The target is a bacterial transposase IS200-like domain-containing protein.

Target sequence: MPGPLHFSRRNLPHFRLDGASYFITWRLHPTQKELSETERDGVVAILRRFEGHRYRLHGYVVMNDHVHVMVEAVEPWRLHQILHSWKSFSAYTLQRRYGRLGSVWQDESFDRVIRDEAEYAEKRTYILNNPAKRWPNMAGYPWVWAVGE

Starting antibody Fv, with heavy and light chains each numbered sequentially: VH: DVQLQESGPSLVKPSQTLSLTCSVTGDSVADELNSWIRKFPGNRLEYMGYVMLEDQTGYNPSLKSRISITRDTSKNQYYLDLNSVTTEDTATYYCANGPLHYWGQGTLVTVSA VL: DIVLTQSPATLSVTPGNSVSLSCRASQSIGTSLHWYQQKSHESPRLLIKFASTLMSGIPSRFSGSGSGTDFTLSINSVETEDFGMYFCQQTKKSNYTFGGGTKLEIK

Predicted structure:
């Protein structure tokens, strides 16, 4: 069963899939310790840095060892530019401000175009329920968000 | 504080090339979407095009055979070249960056014999 | 190209009254519609991004609404400083386009 948040298609905020939206995942390098709470705050701040300029966020979750994002690029910005900026700047911040050494993120990232409203609702629900699925007894998780939440 | 300033000639003869410079302070040309926009007599605005990361450019199709937008990140400047101008190119030219949030003051360019 | 049609071309209003300005897109642009004000001898000023998000420093009497093809800029209780030109602009396609503008003038 889903965690504390359970959304159906009827509860989805008013949404129109007019442009390309993507579901993206990337992970900590296996040699890295899990992200601390303050490091997760930093990653969220970086995801939001160019919201409404280069991209529009539809949702995200920053887990202990990976990140999921739903995002729409604002033309003429391209997805690879946005993703590169997020991973590069967050890696730099984690190294310089939080003392991490070596490669922070795995080089590989996964992305999928969101093709229709059903897939959008599915991915939104997946993001929102990710913390409860991983930690079933946790009350509240600060590093998750989606449109309409 | 971000500031943009257009510079260049105010009078250009038909068939010549109009060349303008945008000088940027408080932000980096290397990291931004760097745009040119013009306003014709009669208050019509036209987006002309941009240059951005990796020298990626995009141009208004009505101008694409005549327009070139380039940048010099070491000077924090970017440039407009519009070839083969006619009197119909008389307009106030603006540079702008980001999601067209910061604009220069504009420079009036008159194309006249 | 995505054509943006603004109406009315001119809107005369007595300060203190409220107005609504229309922008209609030739095809759906979702919420990728932005509003600018331009006063005489000034550069355009971004008021609202993405149909309804008020920019920092813009008075709360300004608001935007709409999605798809029909968009509205509303000014509640117009002040004398609000007179000037208003333009809509789309970022749905990278060949950005502007509307023809609405002139807001004192009645």
């Amino acid at each position: 069963m889903p965690g504390p948040l359970h959304f159906s298609r009827r509860n989805l905020p008013h949404f129109r899939l007019d442009g390309a939206s993507y579901f993206i995942t990337w992970r900590l390098h296996p040699t890295q310790k899990e992200l601390s709470e303050t490091e997760r705050d930093g990653v969220v701040a970086i995801l939001r840095r160019f919201e409404g300029h280069r991209y529009r966020l539809h949702g995200y979750v920053v887990m202990n060892d990976h990140v999921h994002v739903m995002v729409e690029a604002v033309e003429p910005w391209r997805l690879h530019q946005i993703l590169h900026s997020w991973k590069s700047f967050s890696a730099y911040t984690l190294q310089r401000r939080y003392g991490r050494l070596g490669s922070v993120w795995q080089d590989e990232s996964f992305d999928r175009v969101i093709r229709d409203e059903a897939e959008y609702a599915e991915k939104r629900t997946y993001i929102l329920n990710n913390p409860a699925k991983r930690w079933p007894n946790m009350a509240g998780y600060p590093w998750v968000w989606a449109v309409g939440e | 504080d971000v500031q943009l300033q257009e510079s260049g000639p105010s009078l250009v003869k038909p068939s010549q090339t109009l060349s303008l410079t945008c000088s940027v302070t408080g932000d980096s040309v290397a990291d931004e979407l760097n745009s040119w926009i013009r306003k014709f007599p009669g208050n019509r605005l036209e987006y002309m095009g941009y240059v951005m990361l990796e020298d990626q450019t995009g141009y208004n199709p009505s101008l694409k055979s005549r327009i070139s937008i380039t940048r010099d990140t070491s000077k924090n400047q970017y440039y407009l070249d519009l070839n083969s101008v006619t009197t119909e190119d008389t307009a106030t030219y603006y540079c702008a960056n980001g999601p067209l949030h910061y604009w220069g003051q504009g420079t009036l360019v008159t194309v006249s014999a | 190209d995505i054509v943006l049609t603004q109406s009315p071309a001119t809107l005369s209003v007595t300060p203190g009254n409220s107005v609504s300005l229309s922008c209609r897109a030739s095809q759906s642009i979702g919420t990728s519609l932005h509003w600018y004000q331009q006063k005489s001898h000034e550069s355009p000023r971004l008021l609202i991004k993405f149909a309804s998000t008020l920019m920092s420093g813009i008075p709360s009497r300004f608001s935007g609404s709409g999605s798809g093809t029909d968009f509205t800029l509303s000014i509640n209780s117009v002040e004398t400083e609000d007179f000037g030109m208003y333009f809509c602009q789309q970022t749905k396609k990278s060949n950005y386009t502007f509307g023809g503008g609405t002139k807001l003038e004192i009645k």

All structures and binding changes described here come from computational prediction, and none has been observed in an experiment.

The first variant, heavy L53→K, is predicted to destabilize the complex severely. In the starting design, this CDR-H2 leucine rests against target W77. With lysine, the model finds no reliable binding arrangement, so there are no new contacts to compare. A branched hydrocarbon suits the broad face of a tryptophan, and a flexible, charged side chain probably replaces it poorly. The starting design remains the parent sequence.

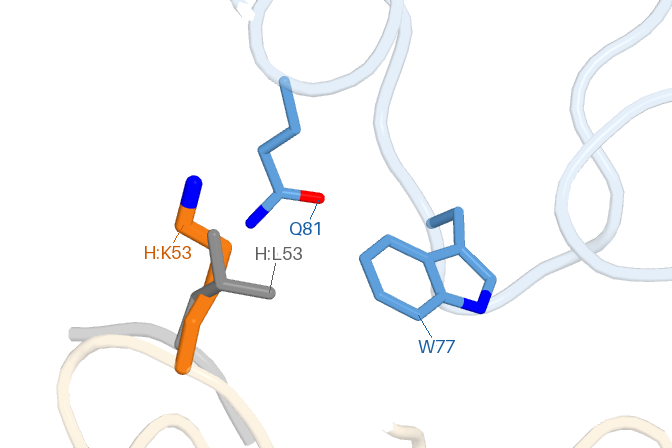
Heavy L53→K near target W77 and Q81, with the old side chain in gray, the new one in orange and target residues in blue. Only one of the repeated predictions is pictured each time, with dashes for its possible hydrogen bonds; the text goes by what most predictions agree on, which may be fewer bonds.

Heavy P99→M, in CDR-H3, leaves the score essentially unchanged. Proline lies against target H53, while the longer methionine keeps that contact and also reaches target V74. Elsewhere, light K49 gains a hydrogen bond to the backbone of target G52. These additions bring no clear predicted benefit, perhaps because ordering a flexible methionine offsets them. Proline stays.

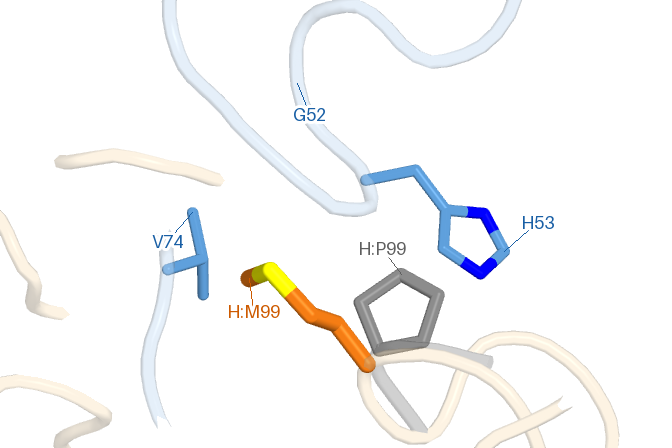
Heavy P99→M with target G52, H53 and V74, the old binder overlaid on the new pose.

Combining heavy P99→N with heavy H101→Y gives a variant that is superior by the score. Asparagine still sits against target H53 and adds a hydrogen bond to its backbone, something neither the proline nor the methionine side chain can offer. At heavy 101, neither histidine nor tyrosine makes a persistent contact with the target. Meanwhile, heavy M52 loses touch with target P76, and light S94 loses its packing and hydrogen bond with target E75.

The asparagine's hydrogen bond is an attractive explanation, but the substitutions arrive together and neither can take the credit alone. Both enter the parent sequence.

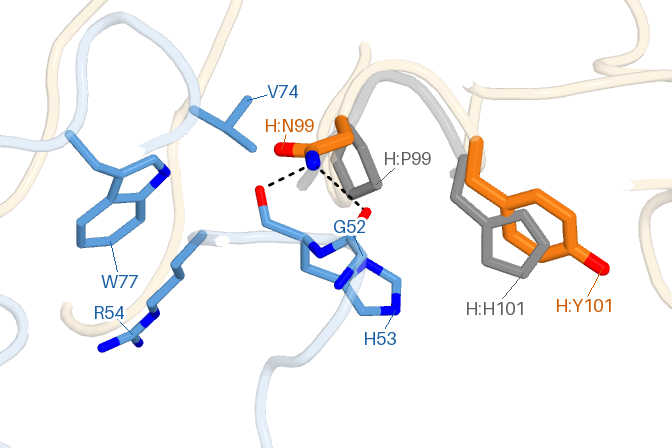
Heavy P99→N and H101→Y with target G52, H53, R54, V74 and W77.

A large destabilization is predicted for heavy M52→D. The CDR-H2 methionine lies against target W77. Aspartate instead contacts and hydrogen-bonds to target H53 and forms a salt bridge with target R54, and light K92 gains packing against target D18. However, heavy Q56 loses its hydrogen bond to target Q81, and heavy N99 no longer packs against target H53.

A charged group must shed water to enter an interface, and a salt bridge does not always repay that cost. Giving up nonpolar cover of the tryptophan probably makes the exchange poorer still. Methionine is retained.

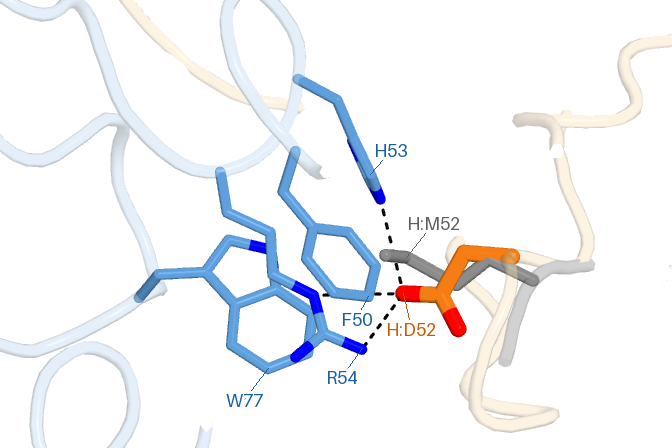
Heavy M52→D with target F50, H53, R54 and W77, the old binder superimposed on the new pose.

Light Y96→I is far inferior by the score. This CDR-L3 tyrosine both lies against target E75 and hydrogen-bonds to its backbone, whereas the isoleucine variant cannot be placed on the target with confidence. Isoleucine is hydrophobic but lacks the ring's reach and its hydroxyl group. Either loss could matter, and the parent sequence keeps tyrosine.

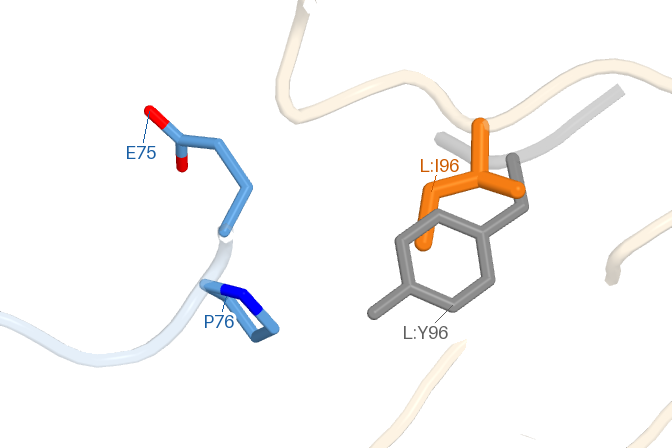
Light Y96→I beside target E75 and P76.

Heavy G98→V, in CDR-H3, is predicted to destabilize the complex greatly. Glycine only grazes target H53, and valine makes no lasting contact, so the contacts explain little. Glycine can adopt backbone angles that a β-branched residue resists, and it fits where there is no room for a side chain. The loop may depend on one of these properties, and glycine stays.

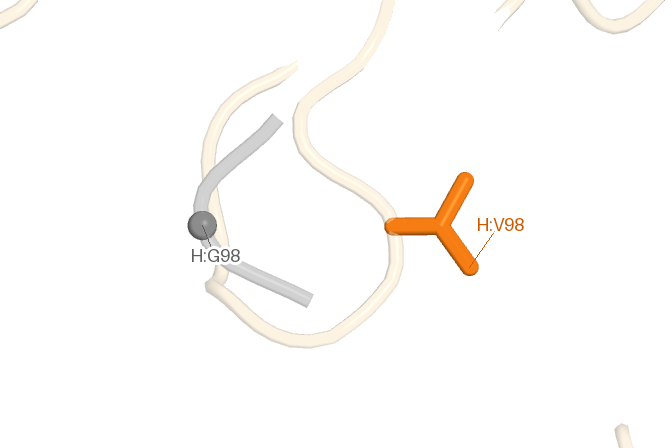
Heavy G98→V, with the old binder overlaid on the new pose and no target residue near enough to draw.

With heavy Q56→D, the score is again far inferior to that of the parent sequence. The CDR-H2 glutamine hydrogen-bonds to target Q81. Aspartate keeps a bond to that residue and adds a salt bridge with target R78, so the contacts alone would suggest the opposite result. The cost of desolvating a carboxylate is one possible cause, though the structure does not establish it. The substitution is dropped.

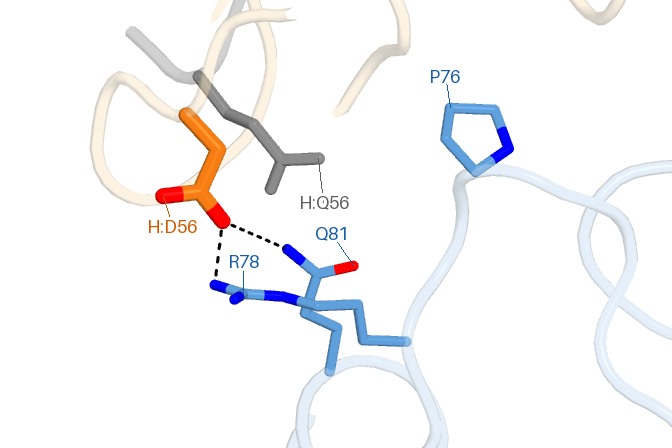
Heavy Q56→D with target P76, R78 and Q81.

Light T91→N is predicted to stabilize the complex. Its direct role in CDR-L3 is modest: threonine brushes target E75, and asparagine brushes both E75 and V74. More happens elsewhere. Heavy M52 regains its contact with target P76 and light S94 recovers its backbone hydrogen bond to target E75, although heavy N99 loses its bond to the backbone of target H53.

The benefit may therefore be indirect, with asparagine helping neighboring loops settle around the target's V74–P76 stretch. It is carried into the parent sequence.

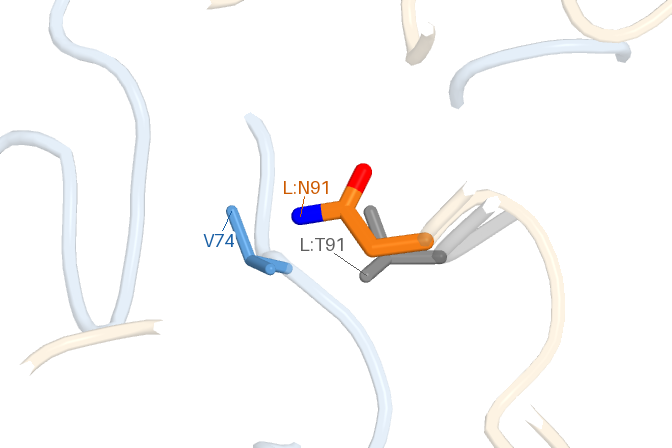
Light T91→N next to target V74.

The variant heavy Y50→A is superior by the score. The tyrosine, at the start of CDR-H2, lies against target P76, and alanine gives up that contact. The antibody then sits differently on the target. Heavy N99 now hydrogen-bonds to the backbones of target H53 and E75 in place of target G52, and heavy Y101 comes to rest against G52. The hydrogen bonds from heavy Q56 to target Q81 and from light S94 to target E75 disappear.

A plausible reading is that the bulky ring was keeping CDR-H3 from a better fit. A residue can touch the target and still limit the interface as a whole. Alanine joins the parent sequence.

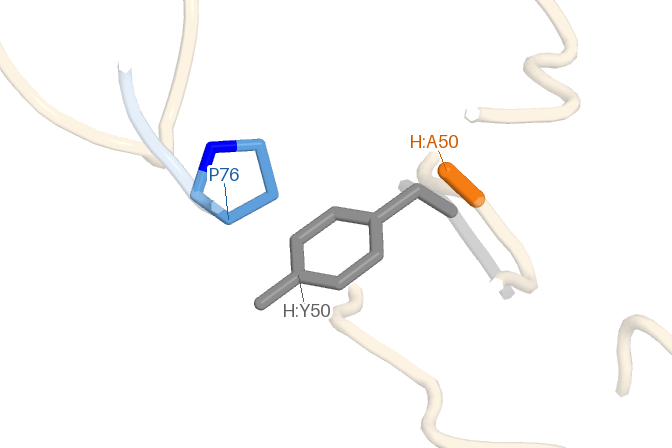
Heavy Y50→A near target P76.

Together, heavy T57→N and light S94→V are predicted to destabilize the complex strongly. Heavy 57, in CDR-H2, has no sustained target contact as either residue. At light 94, in CDR-L3, serine only skims target E75 and P76, while valine presses against both and forms a backbone hydrogen bond to E75.

The binding orientation changes, however, and heavy N99 loses its bonds to the backbones of target H53 and E75. A local gain may have come at the expense of more valuable interactions, but the blame cannot be divided between the two substitutions. Neither is kept.

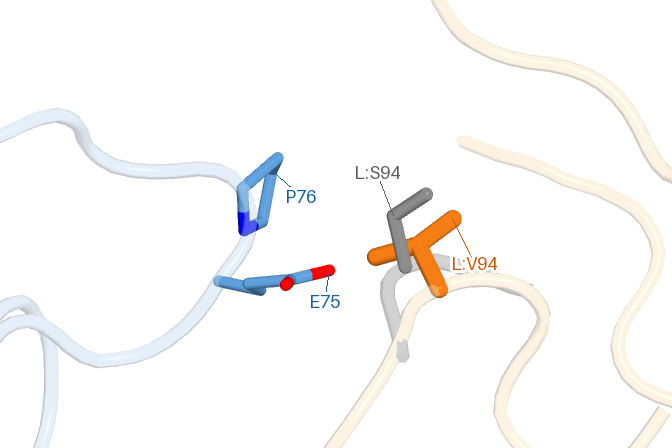
Light S94→V with target E75 and P76.

Heavy Y101→E is inferior by the score. In the parent sequence, tyrosine now covers target G52 and H53. Glutamate replaces this packing with a hydrogen bond to H53, and the antibody moves. Heavy G98 gains a backbone hydrogen bond to target H53 and light S94 settles against target P76, while heavy N99 trades its bonds to the target H53 and E75 backbones for one to G52.

Glycine leaves the target's backbone exposed, which suits a flat ring. Losing that cover and rearranging the asparagine's bonds probably outweighs the new polar contacts, so tyrosine remains.

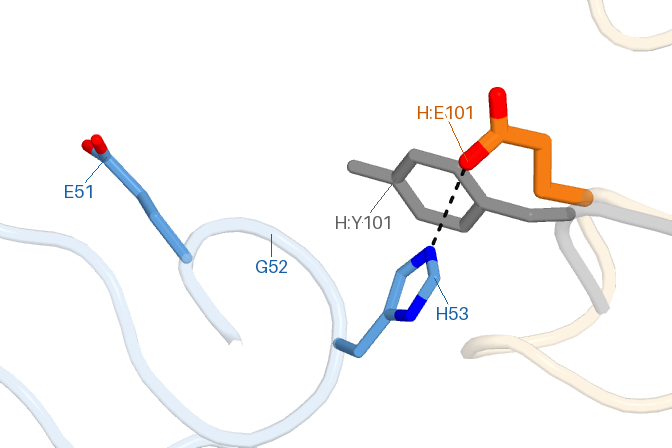
Heavy Y101→E with target E51, G52 and H53.

Pairing heavy D31→P with heavy G98→V yields a large predicted destabilization. In CDR-H1, the aspartate forms a salt bridge with target R49, lies against target F50 and hydrogen-bonds through its backbone to target R54. The glycine just grazes target H53. The variant has no dependable modelled placement.

Proline removes the charge and constrains the backbone, but heavy G98→V was already very unfavorable by itself in an earlier parent sequence. The proline's own effect is therefore unresolved, and both substitutions are discarded.

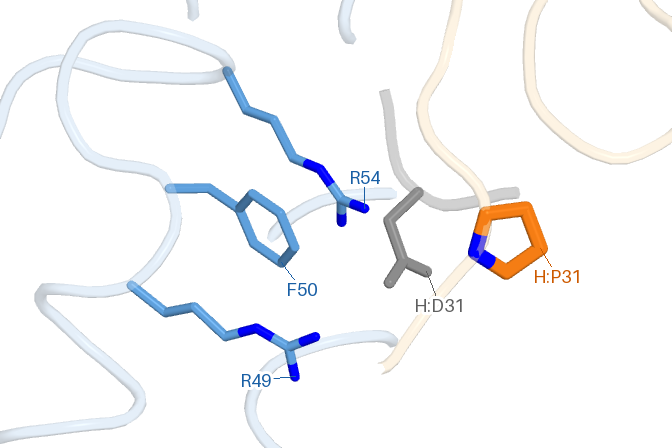
Heavy D31→P with target R49, F50 and R54, the variant overlaid on the earlier design's pose.

By the score, heavy E32→S is far inferior. This CDR-H1 glutamate lies against target F50 and hydrogen-bonds to target H53, and with serine the model cannot settle on a convincing complex. Serine can form hydrogen bonds, but it is uncharged and probably too short to do both jobs. Glutamate is kept.

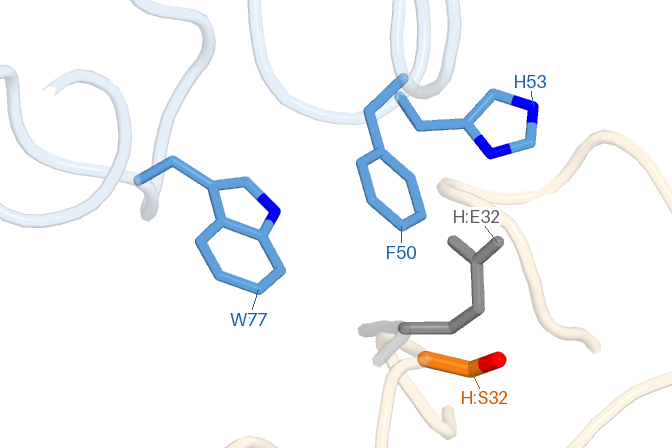
Heavy E32→S with target F50, H53 and W77, the variant superimposed on the earlier design's pose.

At the same position, heavy E32→W is predicted to destabilize the complex sharply. Tryptophan contacts target F50 and H53 but does not reproduce the hydrogen bond. The antibody is repositioned, heavy N99 loses its bond to the backbone of target E75, and heavy Y101 lifts away from target G52.

Since both a small polar residue and a large aromatic one fare badly, the site seems to favor glutamate's combination of reach and a hydrogen-bond-accepting tip. The parent sequence is unchanged.

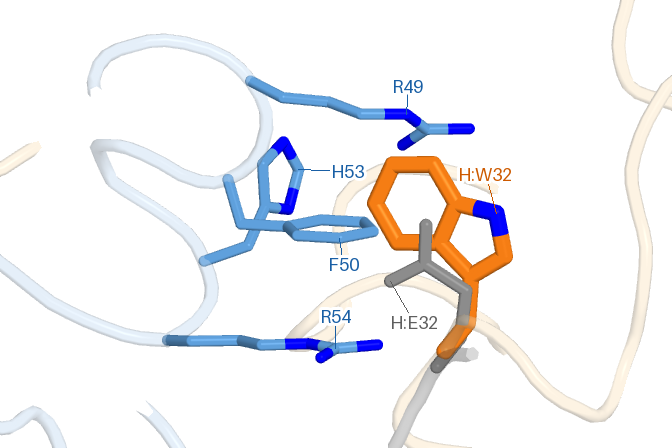
Heavy E32→W with target R49, F50, H53 and R54, the old binder overlaid on the new pose.

Light T31→Q, in CDR-L1, is predicted to leave the stability of the complex about the same. Both threonine and glutamine hydrogen-bond to target R56, although the antibody's placement adjusts. The long, flexible arginine can probably meet neutral polar partners of different lengths. With no clear advantage to glutamine, threonine stays.

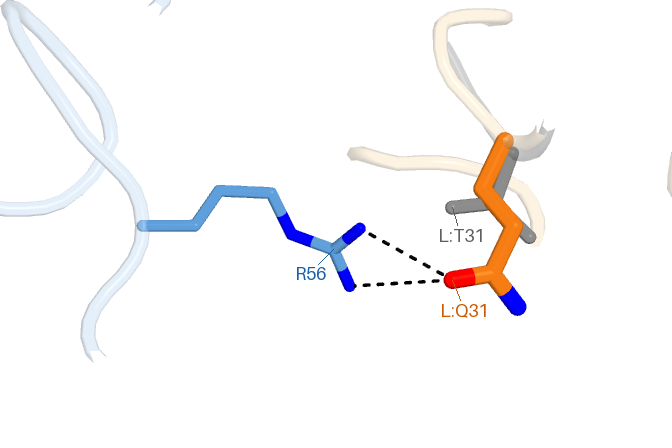
Light T31→Q beside target R56.

The substitution heavy D31→I is far inferior by the score. Isoleucine preserves the contact with target F50 and the backbone hydrogen bond to target R54, but the salt bridge to target R49 is gone and the antibody sits differently. Because the other two interactions survive, the comparison suggests that the charge pair matters here. Aspartate remains.

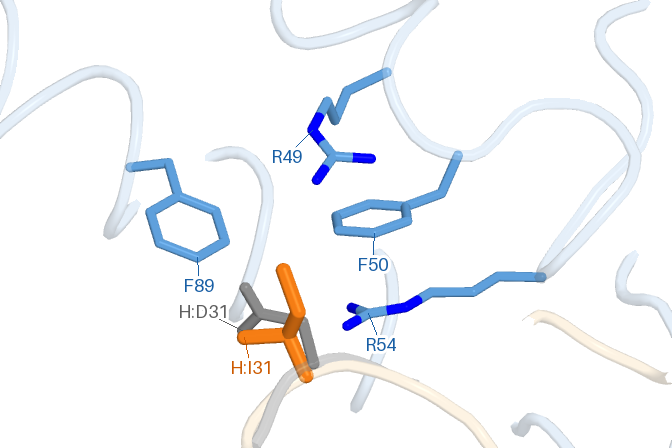
Heavy D31→I with target R49, F50, R54 and F89, the old binder superimposed on the new pose.

Light S94→G is predicted to destabilize the complex. Serine touches target E75 and P76 only lightly, and glycine has no persistent contact. So small a loss hardly explains the result, and added flexibility in CDR-L3 may contribute. Serine is retained.

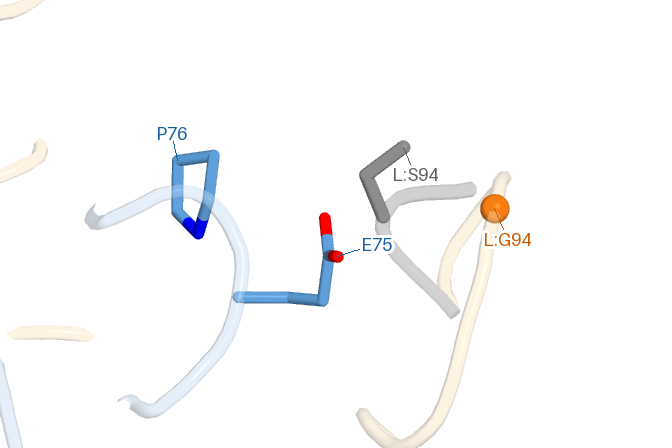
Light S94→G near target E75 and P76.

The best design overall is the parent sequence carrying heavy Y50→A, P99→N and H101→Y with light T91→N. It is far superior to the starting design by the score, and its interface is predicted with confidence.

Final sequence: VH: DVQLQESGPSLVKPSQTLSLTCSVTGDSVADELNSWIRKFPGNRLEYMGAVMLEDQTGYNPSLKSRISITRDTSKNQYYLDLNSVTTEDTATYYCANGNLYYWGQGTLVTVSA VL: DIVLTQSPATLSVTPGNSVSLSCRASQSIGTSLHWYQQKSHESPRLLIKFASTLMSGIPSRFSGSGSGTDFTLSINSVETEDFGMYFCQQNKKSNYTFGGGTKLEIK

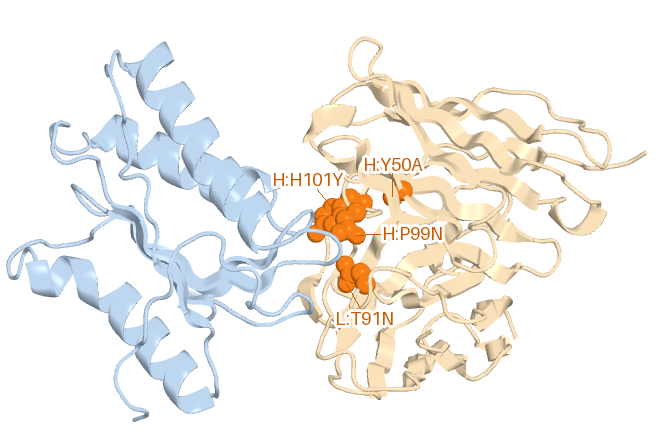
The whole final complex, with the target in pale blue, the binder in pale orange and side chains that differ from the start as orange spheres.

The predictions favor a binder that engages two stretches of this target, R49–R56 and V74–W77. On the first, they favor aspartate at heavy 31 to pair with target R49, glutamate at heavy 32 to reach target F50 and H53, and an aromatic ring at heavy 101 over target G52 and H53. Target R56 accepts either threonine or glutamine at light 31. Asparagine at heavy 99 links the two stretches through the backbones of target H53 and E75.

On the second stretch, the predictions favor nonpolar cover of target P76 and W77, supplied by heavy L33, M52 and L53, and a tyrosine at light 96 that both packs and hydrogen-bonds at target E75. Light F50 lies against target G52, R56 and V74, and light K92 bonds to the backbone of target D18, though neither position was varied, nor was heavy L33.

Around these contacts, the favored residues are alanine at heavy 50, glycine at heavy 98, asparagine at light 91 and serine at light 94. The predictions disfavor charge in place of the nonpolar residues against target W77, aspartate at heavy 56 despite its salt bridge, and local gains that displace heavy N99 from its two backbone partners.